Substitutions in a minibinder against a gammaproteobacterial N-acetyltransferase

Target sequence: MIPTLKSNRIILRPYQQSDAKTVQKLAGQKIIAEMTANIPHPYLDGMAEDWISKHVQWFNDRETIVLAIELVDSGSLIGTISITQINGAAGNLGYWLGVPYWGKGYCTEAAALLIEYGFNEFDLDLIYARHLPENPASGKVMIKNGFTYKNDVLVGDRELKHYELPRSEWRKIK

Starting binder sequence: MKKLTEEEKAEVEAMKKEQRQLREKFKDSPGGEYTEEQEKELEKLVRAYWEKFGEPAIAGLGQ

In silico complex, binder last:
């Protein structure tokens, strides 16, 4: 089953269809598409519903883990954290927050929870993450969670900053 | 995420590139927002991608 993970300020939980309108509202802002590699703009009606409908199958197939980021205090859905493209024992950490929720350490806190789950429960050996050069805030989340910059990678025509966190290095930090 | 052939992966990246290029072309629009016509052009590319490949690239949720 897709897990629920908790910290003091946030809950990472499975998405529900009732979340779809909020996803479209938050992720559909123009700046989100500009600062992420894969989120489209415009964000069309039906996209969030379709995306949410795939999460259980992706988890059961060990391909992708997707969790909603919810605030403990308000119950508000504020963003997404995921490990995608799981192949063998490696997975790609990805995340976004709605613009009102930036600058409060929520992504760093969410990443710590999912990284621990990925290593301890999902048996990954390596978690990697990439960010656009123009989005250094994403790189800070990675560094705060113990990732090390390795090299740039070319994905299509885009050069992304590539960071890695092996399980053995994560254990030294914990 | 759906397993894609290498050819399909290349097409995914090409269609994503087309979307990014069109957004860059529109970046200097007055007022910093896309016009209605610009939004319709962007929508055509996003919908074409979604119809062909579905949610994996959209849900591949960025960094």
């Amino acid at each position: 089953m897709i897990p629920t993970l908790k910290s003091n300020r946030i809950i990472l939980r499975p998405y529900q269809q009732s979340d779809a309108k909020t996803v479209q509202k938050l992720a559909g802002q123009k700046i989100i598409a500009e600062m992420t590699a894969n989120i489209p703009h415009p964000y069309l009606d039906g996209m969030a519903e379709d995306w949410i409908s795939k999460h259980v199958q992706w988890f059961n197939d060990r391909e992708t883990i997707v969790l909603a980021i919810e605030l403990v205090d308000s119950g508000s859905l504020i963003g997404t954290i995921s490990i995608t493209q799981i192949n063998g024992a490696a997975g790609n950490l990805g995340y976004w927050l709605g613009v009102p929720y930036w600058g409060k350490g929520y992504c760093t806190e969410a990443a710590a929870l999912l990284i621990e789950y990925g290593f301890n429960e999902f048996d990954l050996d390596l978690i990697y993450a990439r960010h656009l050069p123009e989005n250094p805030a994403s790189g800070k989340v990675m560094i705060k969670n113990g990732f090390t910059y390795k090299n740039d990678v070319l994905v299509g025509d885009r050069e992304l900053k590539h960071y890695e966190l092996p399980r053995s290095e994560w254990r030294k930090i914990k | 995420m759906k397993k894609l052939t290498e050819e399909e992966k290349a097409e995914v990246e090409a269609m994503k590139k087309e979307q990014r290029q069109l957004r860059e072309k529109f970046k200097d629009s007055p007022g910093g927002e896309y016009t209605e016509e610009q939004e319709k052009e962007l929508e055509k590319l996003v919908r074409a991608y979604w119809e062909k490949f579905g949610e994996p690239a959209i849900a591949g949720l960025g960094q």

The site on this N-acetyltransferase includes a loop from Thr36 to Gly46, helical residues such as Met47, Asp50, Trp51 and Trp58, and strand residues such as Ser82, Thr84 and Gly94 to Trp96. Another patch runs from Val155 to Arg158. The binder has 63 residues and three helices. All structures and binding outcomes here come from computation, and none has been measured. Each mutant is made from the incumbent, the leading design at that point, and compared with it.

1. Q: What does D28N do in a binder loop? A: It is predicted to be helpful, and the mutant becomes the incumbent. Neither Asp28 nor Asn28 holds a lasting contact with the target, and binder Gly62 loses its backbone hydrogen bond to target Tyr95. The substitution removes a negative charge, but the contacts do not explain the gain.

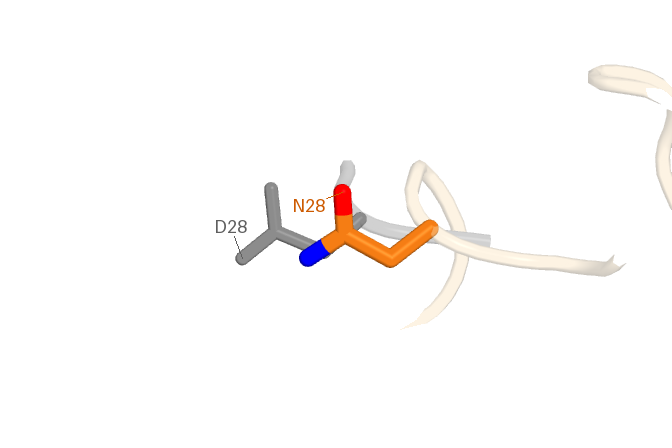
D28N, with the old side chain gray and the new one orange; target residues, blue in these close-ups, are too distant to appear. Only one of the repeated predictions is pictured each time, with dashes for its possible hydrogen bonds; the discussion ignores those that don't recur across predictions.

2. Q: How does Y49L fare in helix 2? A: The mutant is predicted to bind better and takes over. Neither side chain engages the target. Elsewhere, binder Trp50 settles against target Asp50 and binder Arg23 hydrogen-bonds to the backbone of target His41, while binder Tyr34 and Pro56 part from target His41 and Met47, respectively. Leucine may help indirectly by adjusting how the helix sits.

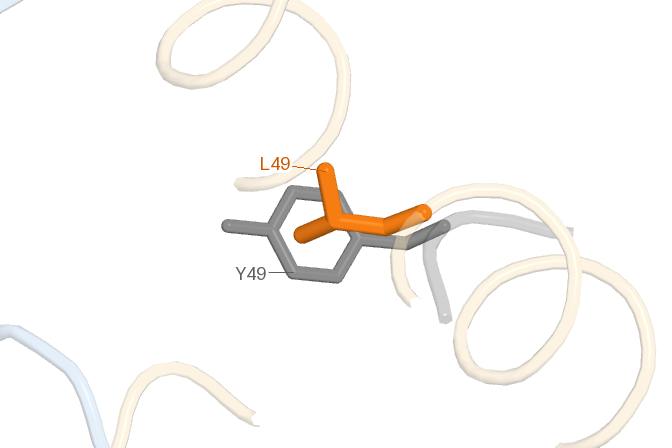
Y49L, with no target residue near enough to draw.

3. Q: What comes of P56E in helix 3? A: Better binding is predicted, so this substitution is kept. Pro56 only grazes target Asn38, and Glu56 has no persistent partner. Binder Tyr34 returns to target His41 as the Arg23 hydrogen bond goes. Glutamate may suit the local backbone better than proline does.

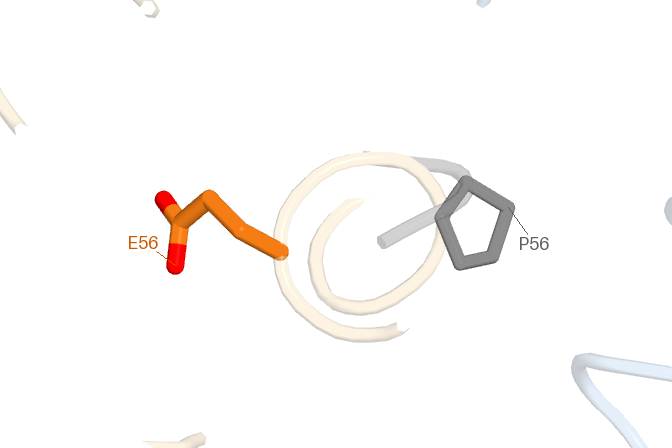
P56E, with the old binder overlaid on the new pose and no target residue in range.

4. Q: What is the effect of W50Y in helix 2? A: It is predicted to be harmful, and the incumbent stays. Binder Trp50 lies against target Leu44, Gly46, Met47 and Asp50 and hydrogen-bonds to Asp50. Tyrosine keeps that bond but packs against only Met47, suggesting that the breadth of the indole ring matters.

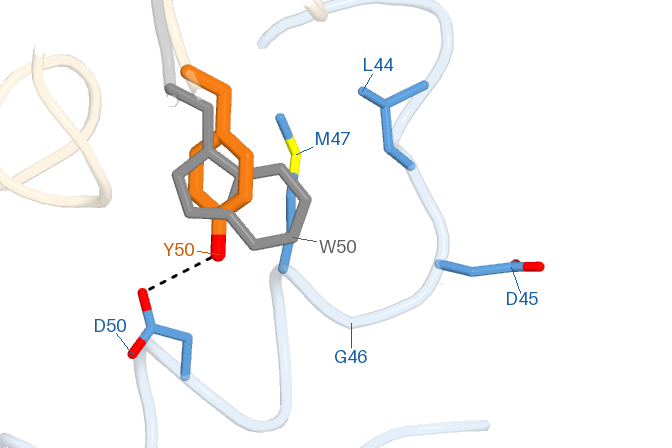
W50Y beside target Leu44, Asp45, Gly46, Met47 and Asp50.

5. Q: How does G62I fare in the binder's tail? A: This mutant is predicted to bind far worse and is dropped. Gly62 lightly brushes target Trp51, Thr80, Ser82 and Gly94 to Trp96. Isoleucine presses against Trp51, but binder Leu42 and Trp50 lose their packing with target Pro42 and Asp50, respectively. A branched side chain probably crowds this space.

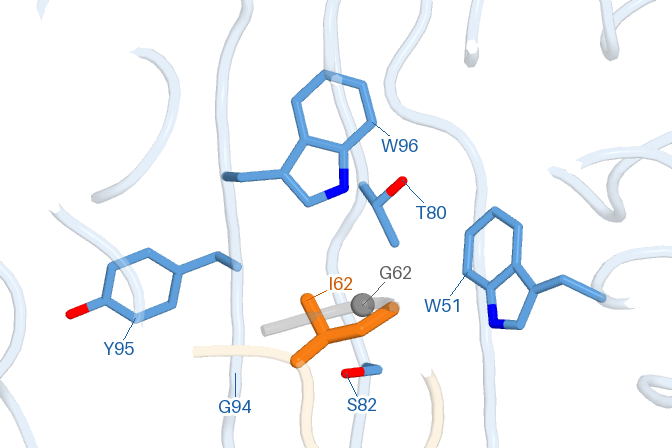
G62I among target Trp51, Thr80, Ser82, Gly94, Tyr95 and Trp96.

6. Q: What happens with W50M? A: The prediction is much worse binding, so Trp50 remains. The mutant cannot be placed reliably on the target, leaving no contacts to interpret. Methionine has neither a ring nor a side-chain hydrogen-bond donor, which plausibly explains why it costs more than tyrosine.

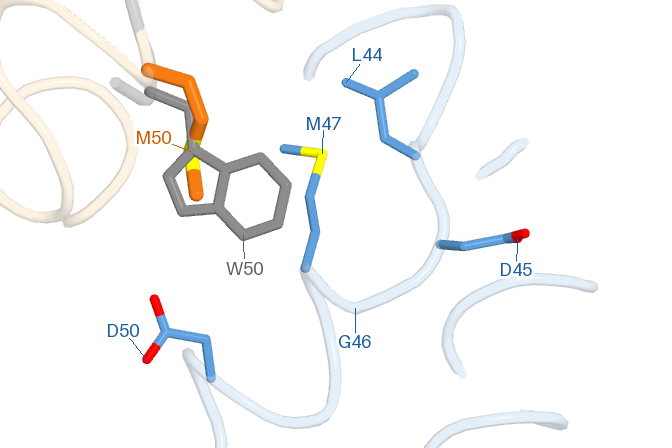
W50M with target Leu44, Asp45, Gly46, Met47 and Asp50.

7. Q: What does R20D do in helix 1? A: It is predicted to be very harmful and is discarded. Binder Arg20 forms a salt bridge with target Asp157 and rests against target Arg158 despite their shared charge. The mutant's position on the target is uncertain. A short acidic side chain would presumably give up the bridge and repel Asp157.

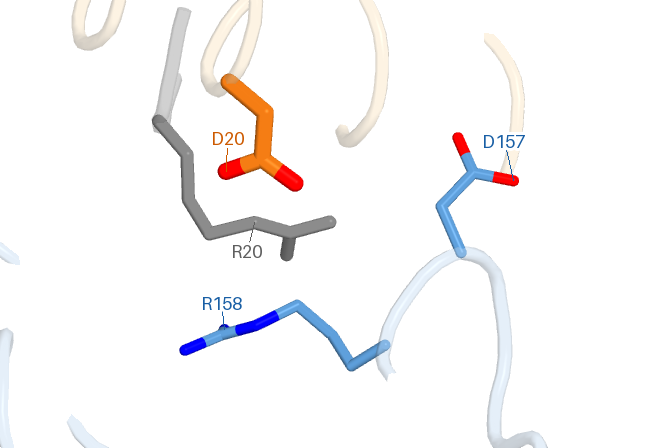
R20D near target Asp157 and Arg158.

8. Q: How does E13W, also in helix 1, compare? A: The mutant is predicted to bind worse and is set aside. Binder Glu13 touches target Gly156, and tryptophan reaches Val155 as well. The extra contact brings no benefit, perhaps because this spot suits a flexible polar residue better than a bulky ring.

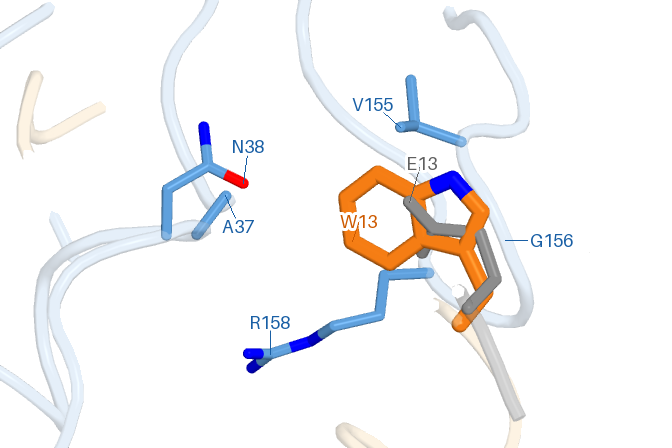
E13W with target Ala37, Asn38, Val155, Gly156 and Arg158.

9. Q: What follows from E55F in helix 3? A: It is predicted to be strongly harmful, so Glu55 stays. That glutamate lies against target Trp58 and hydrogen-bonds to it, although target Glu63 is close. Phenylalanine instead meets target Tyr43, Met47 and Trp51, and binder Val46 leaves target Pro40. The ring may disturb the fit by seeking this hydrophobic patch.

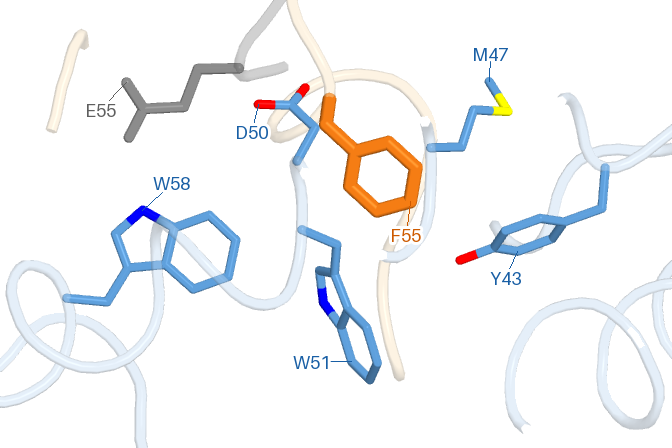
E55F among target Tyr43, Met47, Asp50, Trp51 and Trp58.

10. Q: What about K27R in helix 1? A: Worse binding is predicted, and the incumbent stands. Both side chains are positive and neither keeps in touch with the target, so the contacts offer no explanation.

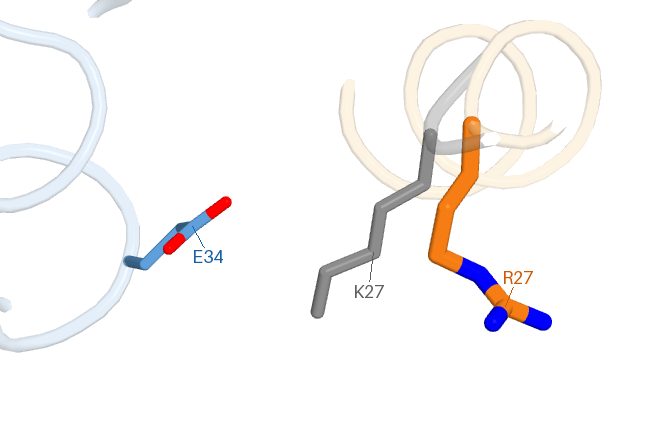
K27R near target Glu34.

11. Q: How does E33M fare in a binder loop? A: The mutant is predicted to bind much worse and is not kept. Neither residue has a stable target partner. Binder Trp50 loses its packing with target Asp50, and binder Gln63 its backbone hydrogen bond to target Ala37, though binder Met1 and Leu61 gain contacts. How the substitution causes these shifts is unclear.

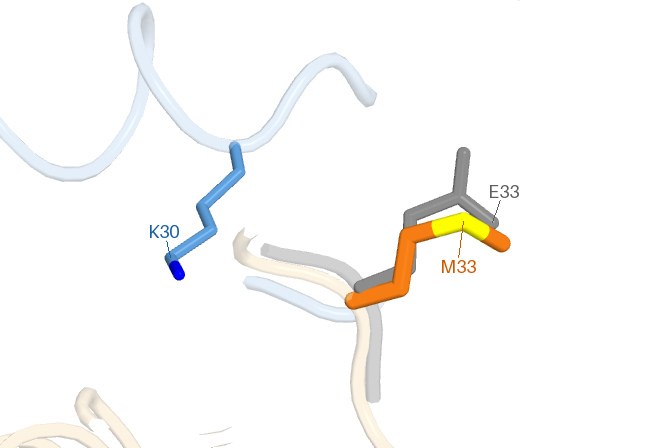
E33M near target Lys30.

12. Q: What does G54P do in helix 3? A: It is predicted to be helpful, giving a new incumbent. Neither residue engages the target directly. Binder Glu39 gains a hydrogen bond to target His41, and binder Ile58 replaces Glu55 against target Trp58. Binder Lys16 and Leu42 lose their contacts with target Asn38 and Pro42, respectively. Proline may stiffen the beginning of this helix in a useful shape.

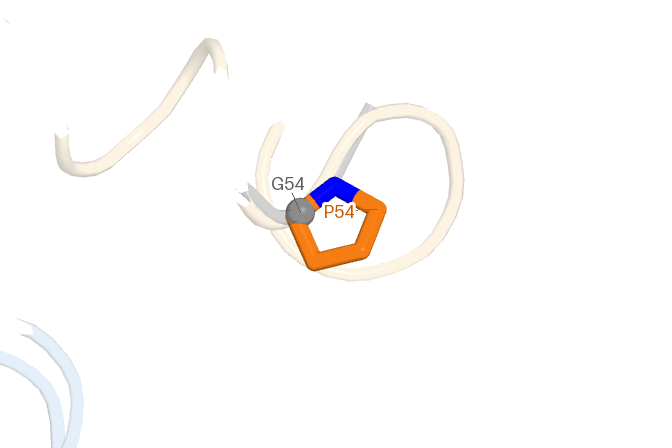
G54P, with no target residue close enough to show.

13. Q: What is the effect of L42M in helix 2? A: It is predicted to be harmless, with about the same binding, and the incumbent stays. Leucine and methionine both just skim target His41 and Pro42, so similarly sized aliphatic side chains seem interchangeable here.

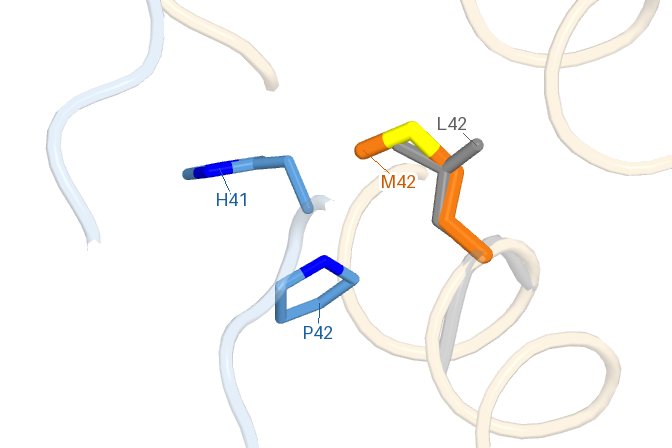
L42M beside target His41 and Pro42.

14. Q: How does L61Y fare in the tail? A: Far worse binding is predicted, and the mutant is dropped. Binder Leu61 nestles against target Pro40, Tyr43 and Trp51, with a backbone hydrogen bond to Trp96. Tyrosine lies against target Thr84 instead and bonds backbone to backbone with Tyr95. Binder Glu39, Val46 and Trp50 also lose contacts. The ring seems too large for leucine's pocket.

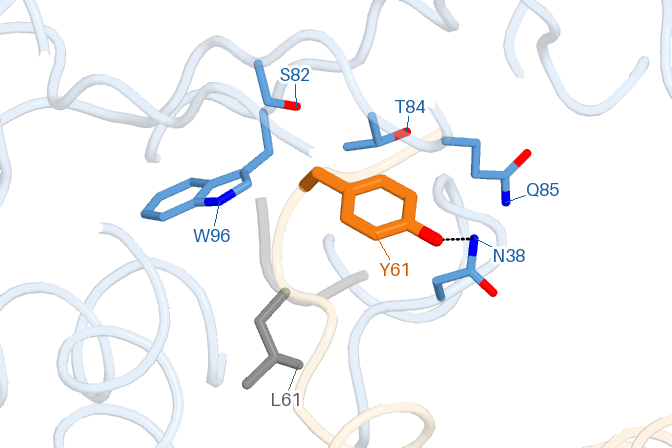
L61Y, with the old binder overlaid on the new pose, near target Asn38, Ser82, Thr84, Gln85 and Trp96.

15. Q: What happens with L42Y? A: The substitution is predicted to be very harmful, so Leu42 remains. Tyrosine makes firmer contact with target Pro42, but binder Trp50 stops packing against target Asp50. Since methionine is tolerated, the rigid ring may be pushing helix 2 out of place.

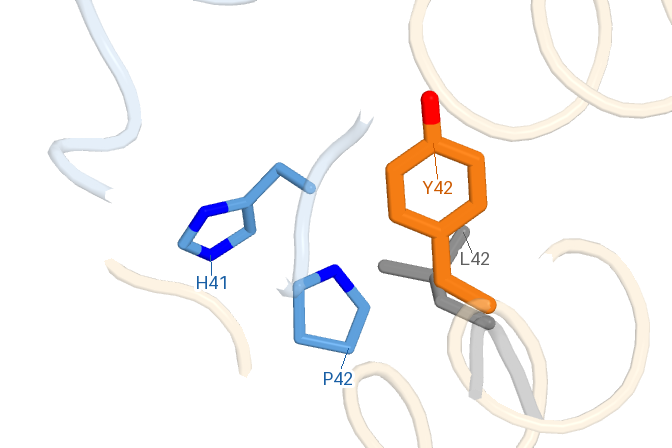
L42Y beside target His41 and Pro42.

16. Q: What does L61E do? A: This mutant is predicted to bind far worse and is set aside. Glutamate hydrogen-bonds to target Trp51 and touches Trp51, Ser82 and Thr84, but gives up Pro40 and Tyr43. As with tyrosine, the backbone bond moves to target Tyr95, and binder Glu39, Val46 and Trp50 lose contacts. The pocket appears to need a compact nonpolar side chain.

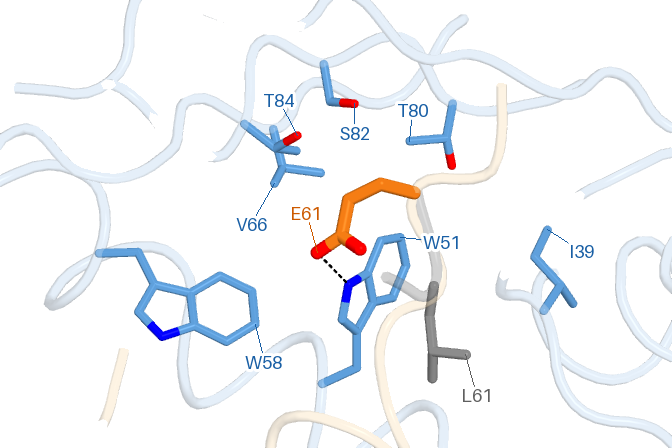
L61E among target Ile39, Trp51, Trp58, Val66, Thr80, Ser82 and Thr84.

The best design overall is mutant 12, which carries D28N, Y49L, G54P and P56E. It is predicted to bind far better than the start, with a confidently modelled interface.

Final binder sequence: MKKLTEEEKAEVEAMKKEQRQLREKFKNSPGGEYTEEQEKELEKLVRALWEKFPEEAIAGLGQ

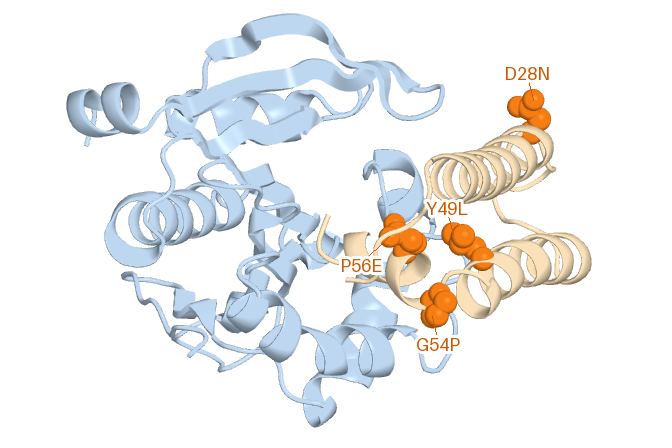
The final complex, with the target pale blue, the binder pale orange and the side chains that differ from the start as orange spheres.

Against this target, the predictions favor tryptophan at binder position 50, spanning target Leu44 to Asp50, arginine at 20 for target Asp157, and leucine at 61 in the pocket of target Pro40, Tyr43 and Trp51. They also favor glycine at 62 and leucine or methionine at 42. Binder Tyr34, Glu39, Val46, Ile58 and Gln63 support the modelled interface, though no mutant tests them.

The predictions argue against bulky rings at binder positions 13, 42, 55 and 61, negative charge at 20 or 61, and replacing Glu33 with methionine or Lys27 with arginine. An added contact often comes with weaker predicted binding. Every retained substitution instead leaves a residue with no lasting target contact, which suggests keeping the anchors and refining the scaffold that positions them.